Substitutions in a nanobody designed against a DUF4864 domain

The target is a DUF4864 domain-containing protein from an Acidimicrobiaceae bacterium.

Target sequence: MAPTTNPNETVMCIEPYKTAVHERILTQIASLRDGAYEQAREHASESFKSSVDVAGFREIIESGFPFLAENQSVAFGRCRINDGTATVEVRFGEEPAITLVYFLVQSDNRWWIDGASPAVDGLADKIESS

Starting nanobody, numbered sequentially along the chain: QVQLVESGGGLVQAGGSLRLSCAASGSVLLIYAVGWYRQAPGKERELVAAIMRYGTRTYYADSVKGRFTISRDNAKNTVYLQMNSLKPEDTAVYYCAAKVYNDDYDYWGQGTQVTVSS

Predicted complex (target, then binder):
């Protein structure tokens, strides 16, 4: 029996969705580690890509998130899904770990990175829950 | 350093509409989210709506769902709040606030008054 998903209800990720969103995130990180910013941006949603070109994406990563391109350990935390959208907590490094919440959307039966935010931000928490 | 300027407030009859703007300037590269808050006299400030700088994610407080719409124009570094079907209970000073990566401070505008008469 497939679980019933209410459009207004957020539930924990189940397979195959959990693996799919984890793999999307890890693949983008691998591209960043290789310095392949054009490839890394292609793992983002169309909405994200329409908002920022490759040069802008690189500048954001290098200025705000350089740890993504540095070989930090990557661990997944809470994963939630709501009708074609997902949020995934991702921890980078150890003591201190940096935690981001990745937002993903499903398009053409594949999951795409729609953005990310710091995990402990009250505004981001509101967006994350919607 | 980010500066935010709200505009578009005013006096409107119940059932009417207003469009607020929040224009950002300065070091805007790492803004990742913008929110609209409101504060009525004697009440705590509350988050009304929020939008991610990139992607599709938005948030709306239950009290405004279906009536308010948040949107953005990244080329102008501006976020909008379209307020329809206004009620006297929507009367407040409306503030925009921006969240910036690697910055512990929230940046706030000075606010714009919205007054909805019955």
């Amino acid at each position: 029996m497939a679980p019933t998903t209410n459009p207004n209800e957020t539930v924990m990720c189940i397979e195959p969705y959990k693996t799919a969103v984890h793999e999307r995130i890890l693949t983008q990180i691998a591209s960043l580690r290789d310095g392949a910013y054009e490839q890394a941006r292609e793992h983002a949603s169309e909405s994200f890509k329409s908002s920022v070109d490759v040069a802008g994406f690189r500048e954001i990563i290098e200025s705000g998130f350089p740890f993504l391109a540095e070989n930090q350990s990557v661990a997944f935390g809470r994963c939630r899904i709501n009708d074609g959208t997902a949020t995934v907590e991702v921890r980078f490094g150890e003591e201190p770990a940096i935690t981001l919440v990745y937002f993903l959307v499903q398009s053409d039966n594949r999951w795409w990175i729609d953005g990310a935010s710091p995990a402990v931000d009250g505004l981001a928490d509101k967006i994350e829950s919607s | 350093q980010v500066q935010l300027v709200e505009s578009g407030g005013g006096l409107v009859q119940a059932g009417g509409s207003l469009r607020l703007s929040c224009a950002a300037s300065g070091s805007v590269l790492l803004i990742y989210a913008v929110g609209w808050y409101r504060q009525a006299p004697g009440k705590e400030r509350e988050l009304v709506a929020a939008i991610m700088r990139y992607g599709t994610r938005t948030y709306y407080a239950d009290s405004v769902k279906g009536r308010f719409t948040i949107s953005r124009d990244n080329a102008k570094n501006t976020v909008y709040l379209q307020m329809n079907s206004l009620k006297p209970e929507d009367t407040a000073v409306y503030y925009c606030a921006a969240k910036v990566y690697n910055d512990d401070y929230d940046y706030w505008g000075q606010g714009t008054q919205v007054t909805v008469s019955s």

Every structure here is predicted, and every verdict on binding is computed from those structures rather than measured.

The binder is changed by N102D, in CDR3. What follows for predicted binding is a large impairment. In the starting design, which is our template, N102 only grazes target G64, and with aspartate there the nanobody can no longer be placed confidently on the target. The substitution keeps the shape of the side chain but adds a negative charge next to binder D103 and D104. That charge may unsettle the loop, although so faint a contact does little to explain the result.

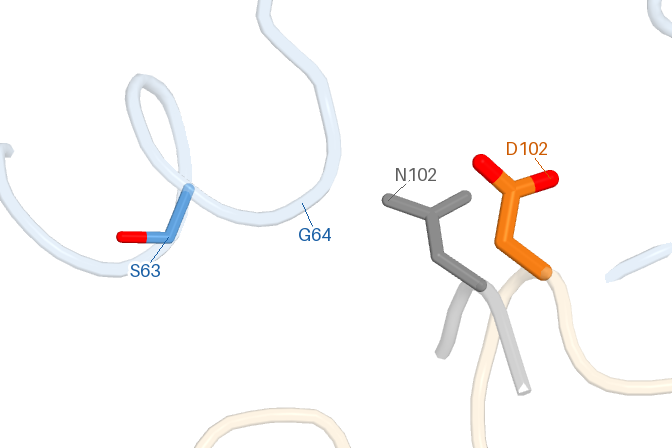
N102D is shown near target S63 and G64, with the old side chain in gray, the new one in orange and target residues in blue. Dashes in these pictures mark polar contacts in a single prediction; the description keeps to bonds found in a majority of the models.

As far as predicted binding goes, R53L in CDR2 is strongly detrimental. R53 has no consistent contact with the target, yet the leucine mutant has no reliable binding pose. The contacts offer no explanation. Its neighbors in the binder, M52 and Y54, both lie against the target, so the arginine may help to hold their loop in shape.

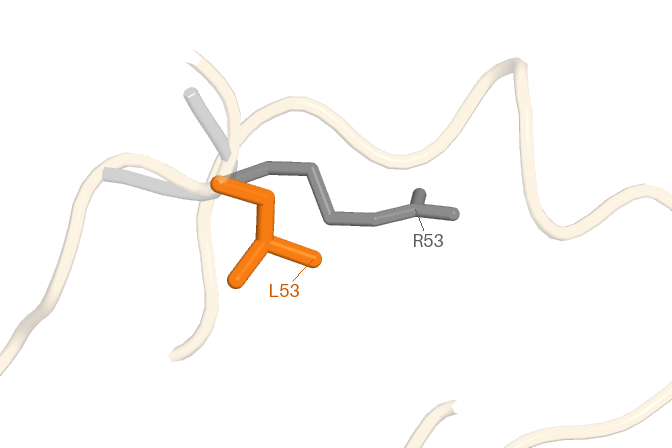
R53L is shown with no target residue close enough to be drawn.

If you make L29V in CDR1, predicted binding goes down. Leucine rests against E59 and I60 on a target helix, whereas valine, one carbon shorter, reaches only E59. Both side chains are hydrophobic, so the likely difference is reach. The template keeps its leucine.

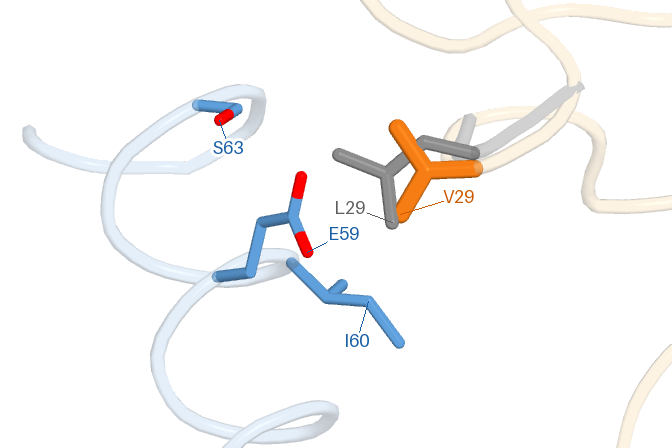
L29V is shown with target E59, I60 and S63.

Modelled engagement of the target by the CDR3 mutant Y101R wanes sharply. The tyrosine lies against F65 and P118, both in target loops, and the arginine mutant cannot be positioned with confidence. Phenylalanine and proline make good partners for an aromatic ring, and a flexible, charged side chain is probably a poor cover for this nonpolar patch.

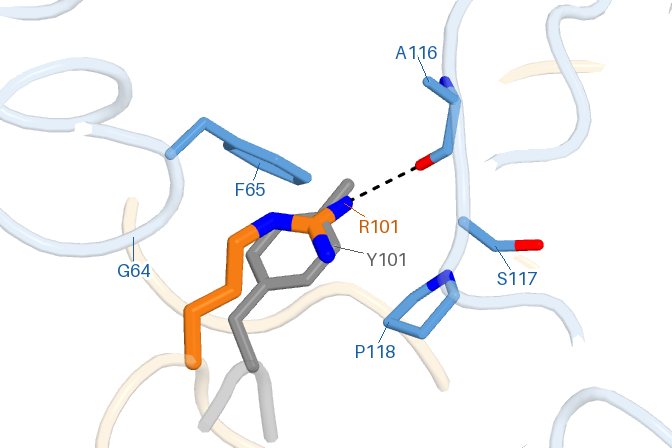
Y101R is shown with target G64, F65, A116, S117 and P118.

T56S, in CDR2, is predicted to make the nanobody a tighter binder than the template. Threonine hydrogen-bonds to D114, on a target strand, through both its backbone and its side chain, and also presses against it. Serine keeps both hydrogen bonds and gives up the packing. Nearby, target S51 loses a hydrogen bond from binder R72 and gains one to the backbone of binder G55. A reasonable inference is that the hydroxyl does the useful work, and that removing the methyl group lets the loop settle more comfortably. The T56S mutant becomes the template.

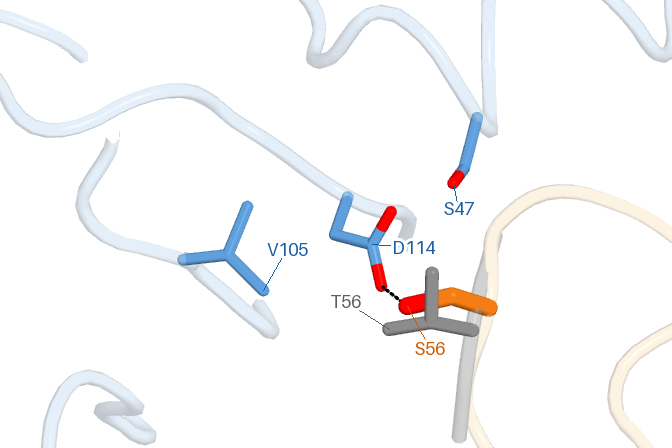
T56S is shown with target S47, V105 and D114.

The new template is changed by G55V, one residue earlier in CDR2. A severe impairment of predicted binding follows. The glycine backbone hydrogen-bonds to target S51, while the valine mutant has no dependable pose. Glycine can approach a surface very closely and adopt backbone angles that other residues find costly. A branched side chain could interfere with either property.

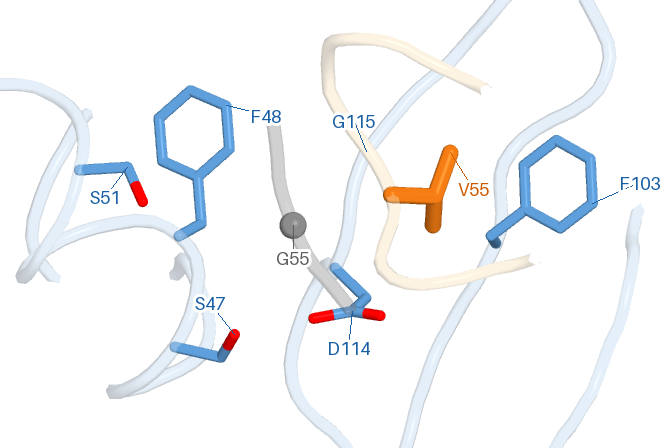
G55V is shown with target S47, F48, S51, F103, D114 and G115.

For computed binding, R57K in CDR2 is highly detrimental. In the template, this arginine lies against target T85, F103 and I127, hydrogen-bonds to the backbone of target A86 and L104, and forms a salt bridge with target D114. With lysine, no convincing complex emerges. Notice that the positive charge is preserved. What seems to matter is arginine's longer reach and its flat guanidinium group, which can both pack against a surface and donate hydrogen bonds in several directions.

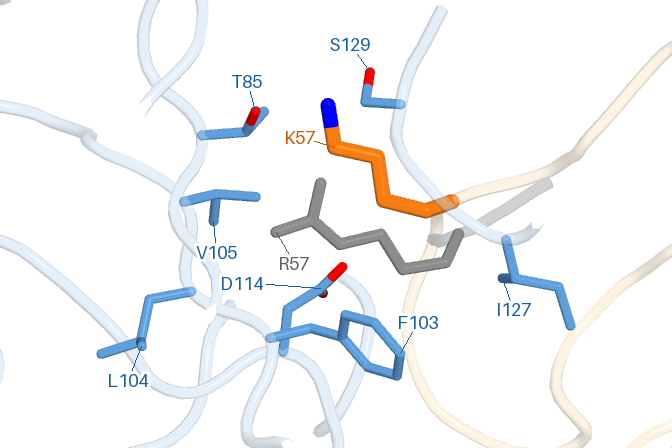
R57K is shown with the mutant laid onto the template's pose, among target T85, F103, L104, D114 and I127.

If you make T58R, also in CDR2, predicted binding goes up. T58 has no persistent contact in the template, and the arginine only brushes L123 on a target helix. Elsewhere, the backbone of binder S56 gains a hydrogen bond to target S47. The arginine's own contact seems too light to account for the improvement, so the benefit may be indirect, through the way CDR2 sits. The template now carries T56S/T58R.

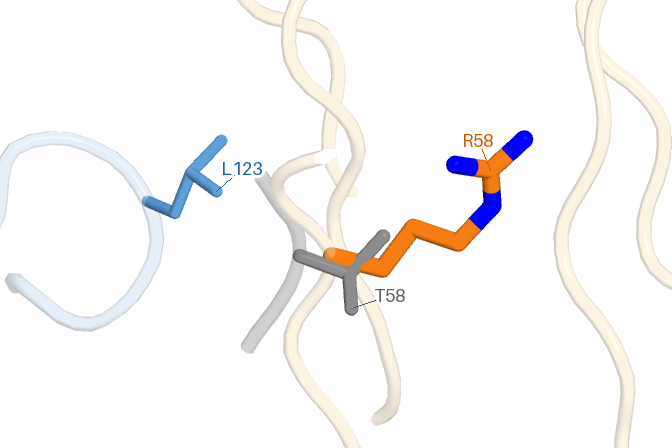
T58R is shown with target L123.

Engagement of the target by the CDR1 mutant Y32R is predicted to fall steeply. The tyrosine covers target S117 and P118, and replacing it with arginine leaves the binding pose uncertain. Target D121 is nearby, but the chance of pairing opposite charges does not rescue the mutant. As at binder position 101, the surface around target P118 appears to prefer a ring.

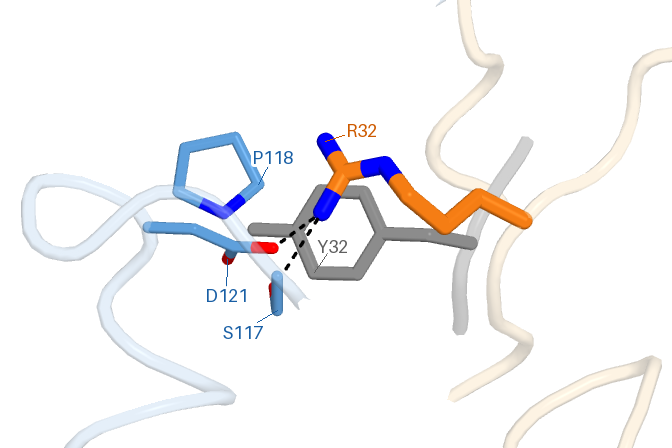
Y32R is shown with target S117, P118 and D121.

G55E likely makes the nanobody a far looser binder than the template in the prediction. The backbone of this CDR2 glycine now hydrogen-bonds to both S47 and S51 of a target helix, and the glutamate mutant finds no trustworthy pose. Repulsion from target D114 could contribute, but uncharged valine also fared badly. The simpler reading, which covers both mutants, is that this turn has no room for their side chains or needs glycine's backbone freedom.

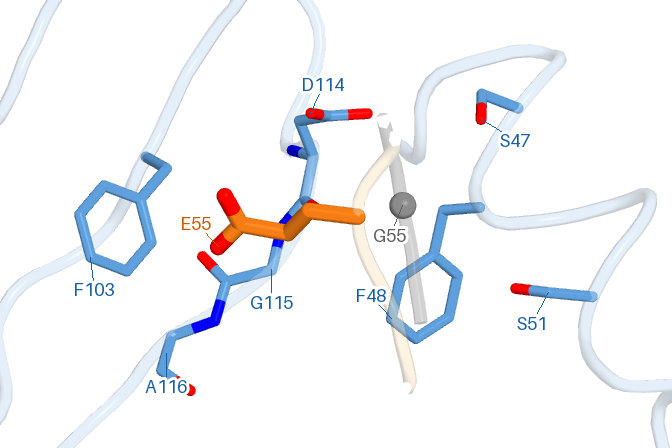
G55E is shown with the mutant laid onto the template's pose, near target S47, F48, S51, F103 and D114.

The binder is changed by M52L, in CDR2. The predicted consequence is a large loss of binding. Methionine touches target F103 and L123, while leucine keeps F103 and trades L123 for I127. Binder Y32 picks up a contact with target D121, and binder N74 loses its hydrogen bond to the backbone of target S51. These modest changes do not fully explain the size of the loss. Perhaps the slender, flexible methionine fits between the hydrophobic residues in a way that branched leucine cannot.

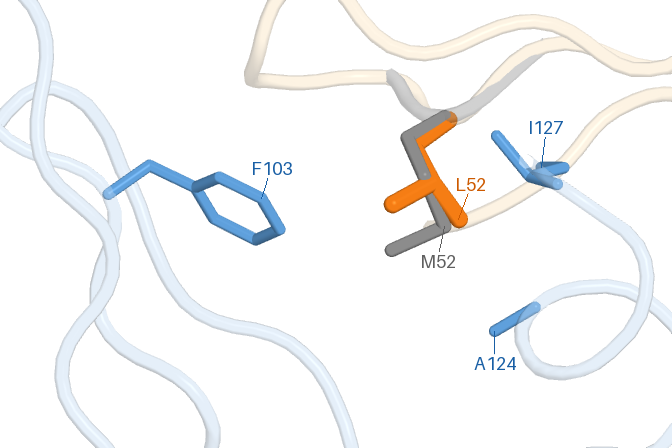
M52L is shown with the template laid onto the mutant's pose, beside target F103, A124 and I127.

As far as modelled binding goes, L30P in CDR1 is very detrimental. Leucine sits against target G64, whereas proline makes no lasting contact. The effects spread: binder N74 loses its hydrogen bond to target S51, and binder Y101 loses contact with target L100. In exchange, binder R57 gains a hydrogen bond to the backbone of target I127, and binder K99 packs and forms a salt bridge with target D121. Proline restricts the backbone and may reshape CDR1. New polar contacts, as this mutant shows, need not mean a better interface overall.

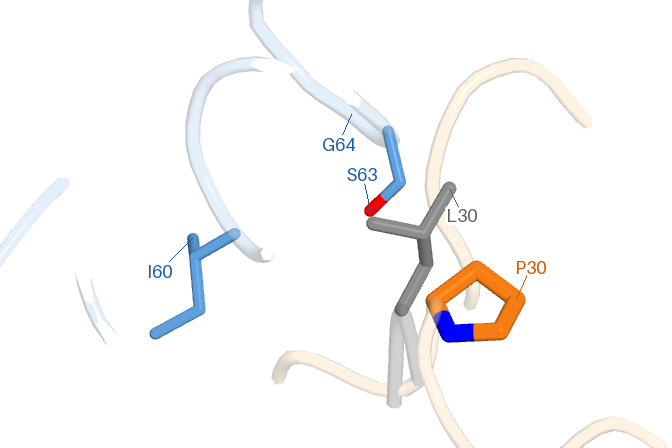
L30P is shown with target I60, S63 and G64.

If you make Y32V in CDR1, predicted binding goes down a long way. Where tyrosine lies firmly on target S117 and P118, valine only skims F65 and P118, and binder A50 also loses its contact with target L123. Neither a long charged side chain nor a small hydrophobic one replaces this tyrosine, which suggests that the broad, flat face of the ring is what counts.

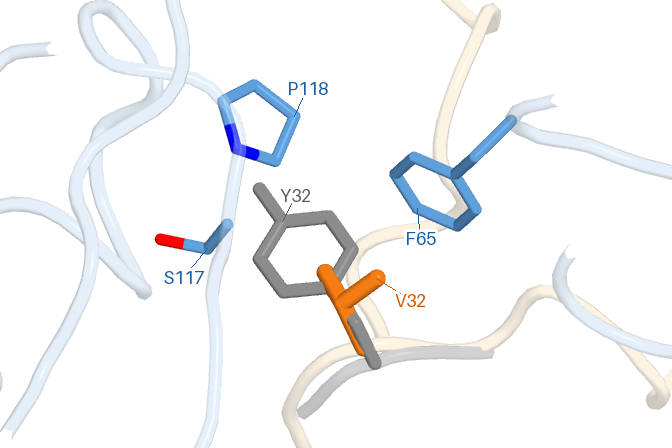
Y32V is shown with target F65, S117 and P118.

Computed engagement of the target by the CDR2 mutant R57D weakens greatly. In the current template the arginine's only steady partner is target F103, and the aspartate mutant cannot be placed reliably. A negative charge is plausibly unwelcome near target D114. Since lysine also did poorly, however, charge cannot be the whole story, and both results point to the length and shape of arginine.

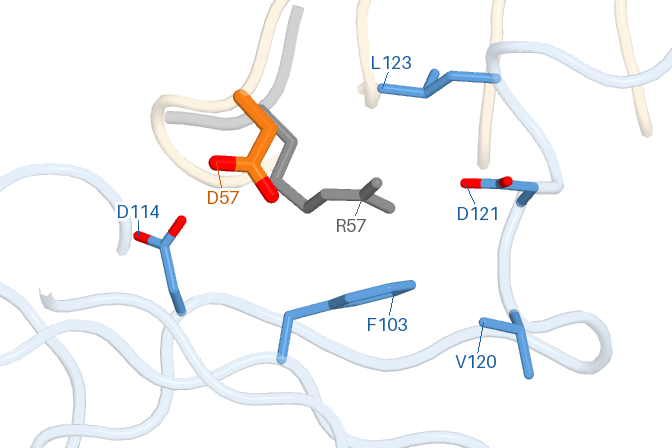
R57D is shown with the mutant laid onto the template's pose, near target F103, D114, V120, D121 and L123.

S56K, in CDR2, is expected to make a much looser binder than the template. Serine hydrogen-bonds to target S47 and D114 through its backbone, and to D114 through its hydroxyl. Lysine makes none of these bonds and lies against target T85 instead. The whole pose shifts, with binder Y54 leaving target S51, V52 and I60 for D114 and G115. One might expect lysine to pair with the aspartate, but it is probably too long for this spot. Serine, threonine and lysine rank in order of increasing size, which suggests a tight site suited to a small hydroxyl residue.

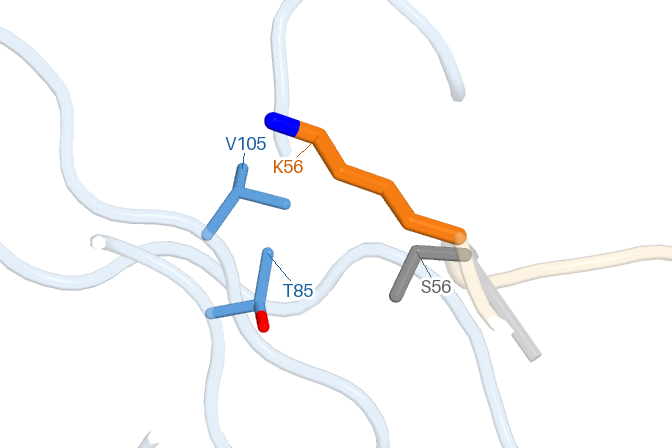
S56K is shown with the template laid onto the mutant's pose, beside target T85 and V105.

The best design overall is T56S/T58R, which has a confidently modelled interface and is predicted to bind better than the starting nanobody.

Final sequence: QVQLVESGGGLVQAGGSLRLSCAASGSVLLIYAVGWYRQAPGKERELVAAIMRYGSRRYYADSVKGRFTISRDNAKNTVYLQMNSLKPEDTAVYYCAAKVYNDDYDYWGQGTQVTVSS

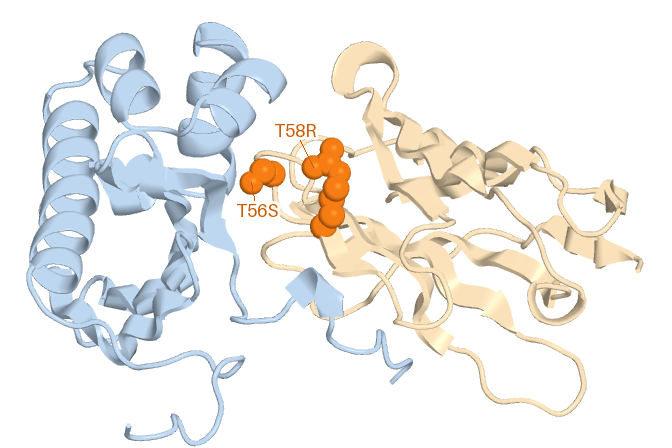
The final complex is shown with the target in pale blue, the binder in pale orange and the side chains of T56S/T58R as orange spheres.

What the predictions favor against this target is, first, a closely fitting CDR2. They prefer glycine at binder position 55, against target S47 and S51, and a small hydroxyl residue at 56, bonded to target D114. Target F103 is best met by methionine at 52 and arginine at 57. Arginine is also preferred at 53 and 58, for reasons the contacts leave unclear. Binder Y54 covers target F48, S51, V52 and I60, although no substitution tests it.

Outside CDR2, the predictions favor tyrosines at binder positions 32 and 101, over the target surface around F65, S117 and P118, and leucines at 29 and 30, along the target helix bearing E59 and G64. They argue against bulk at 55 and 56, proline at 30, aspartate at 57 or 102, and giving up either of those two rings. Even conservative substitutions such as L29V, M52L and R57K lower predicted binding, so side-chain shape deserves as much attention here as charge or hydrophobicity.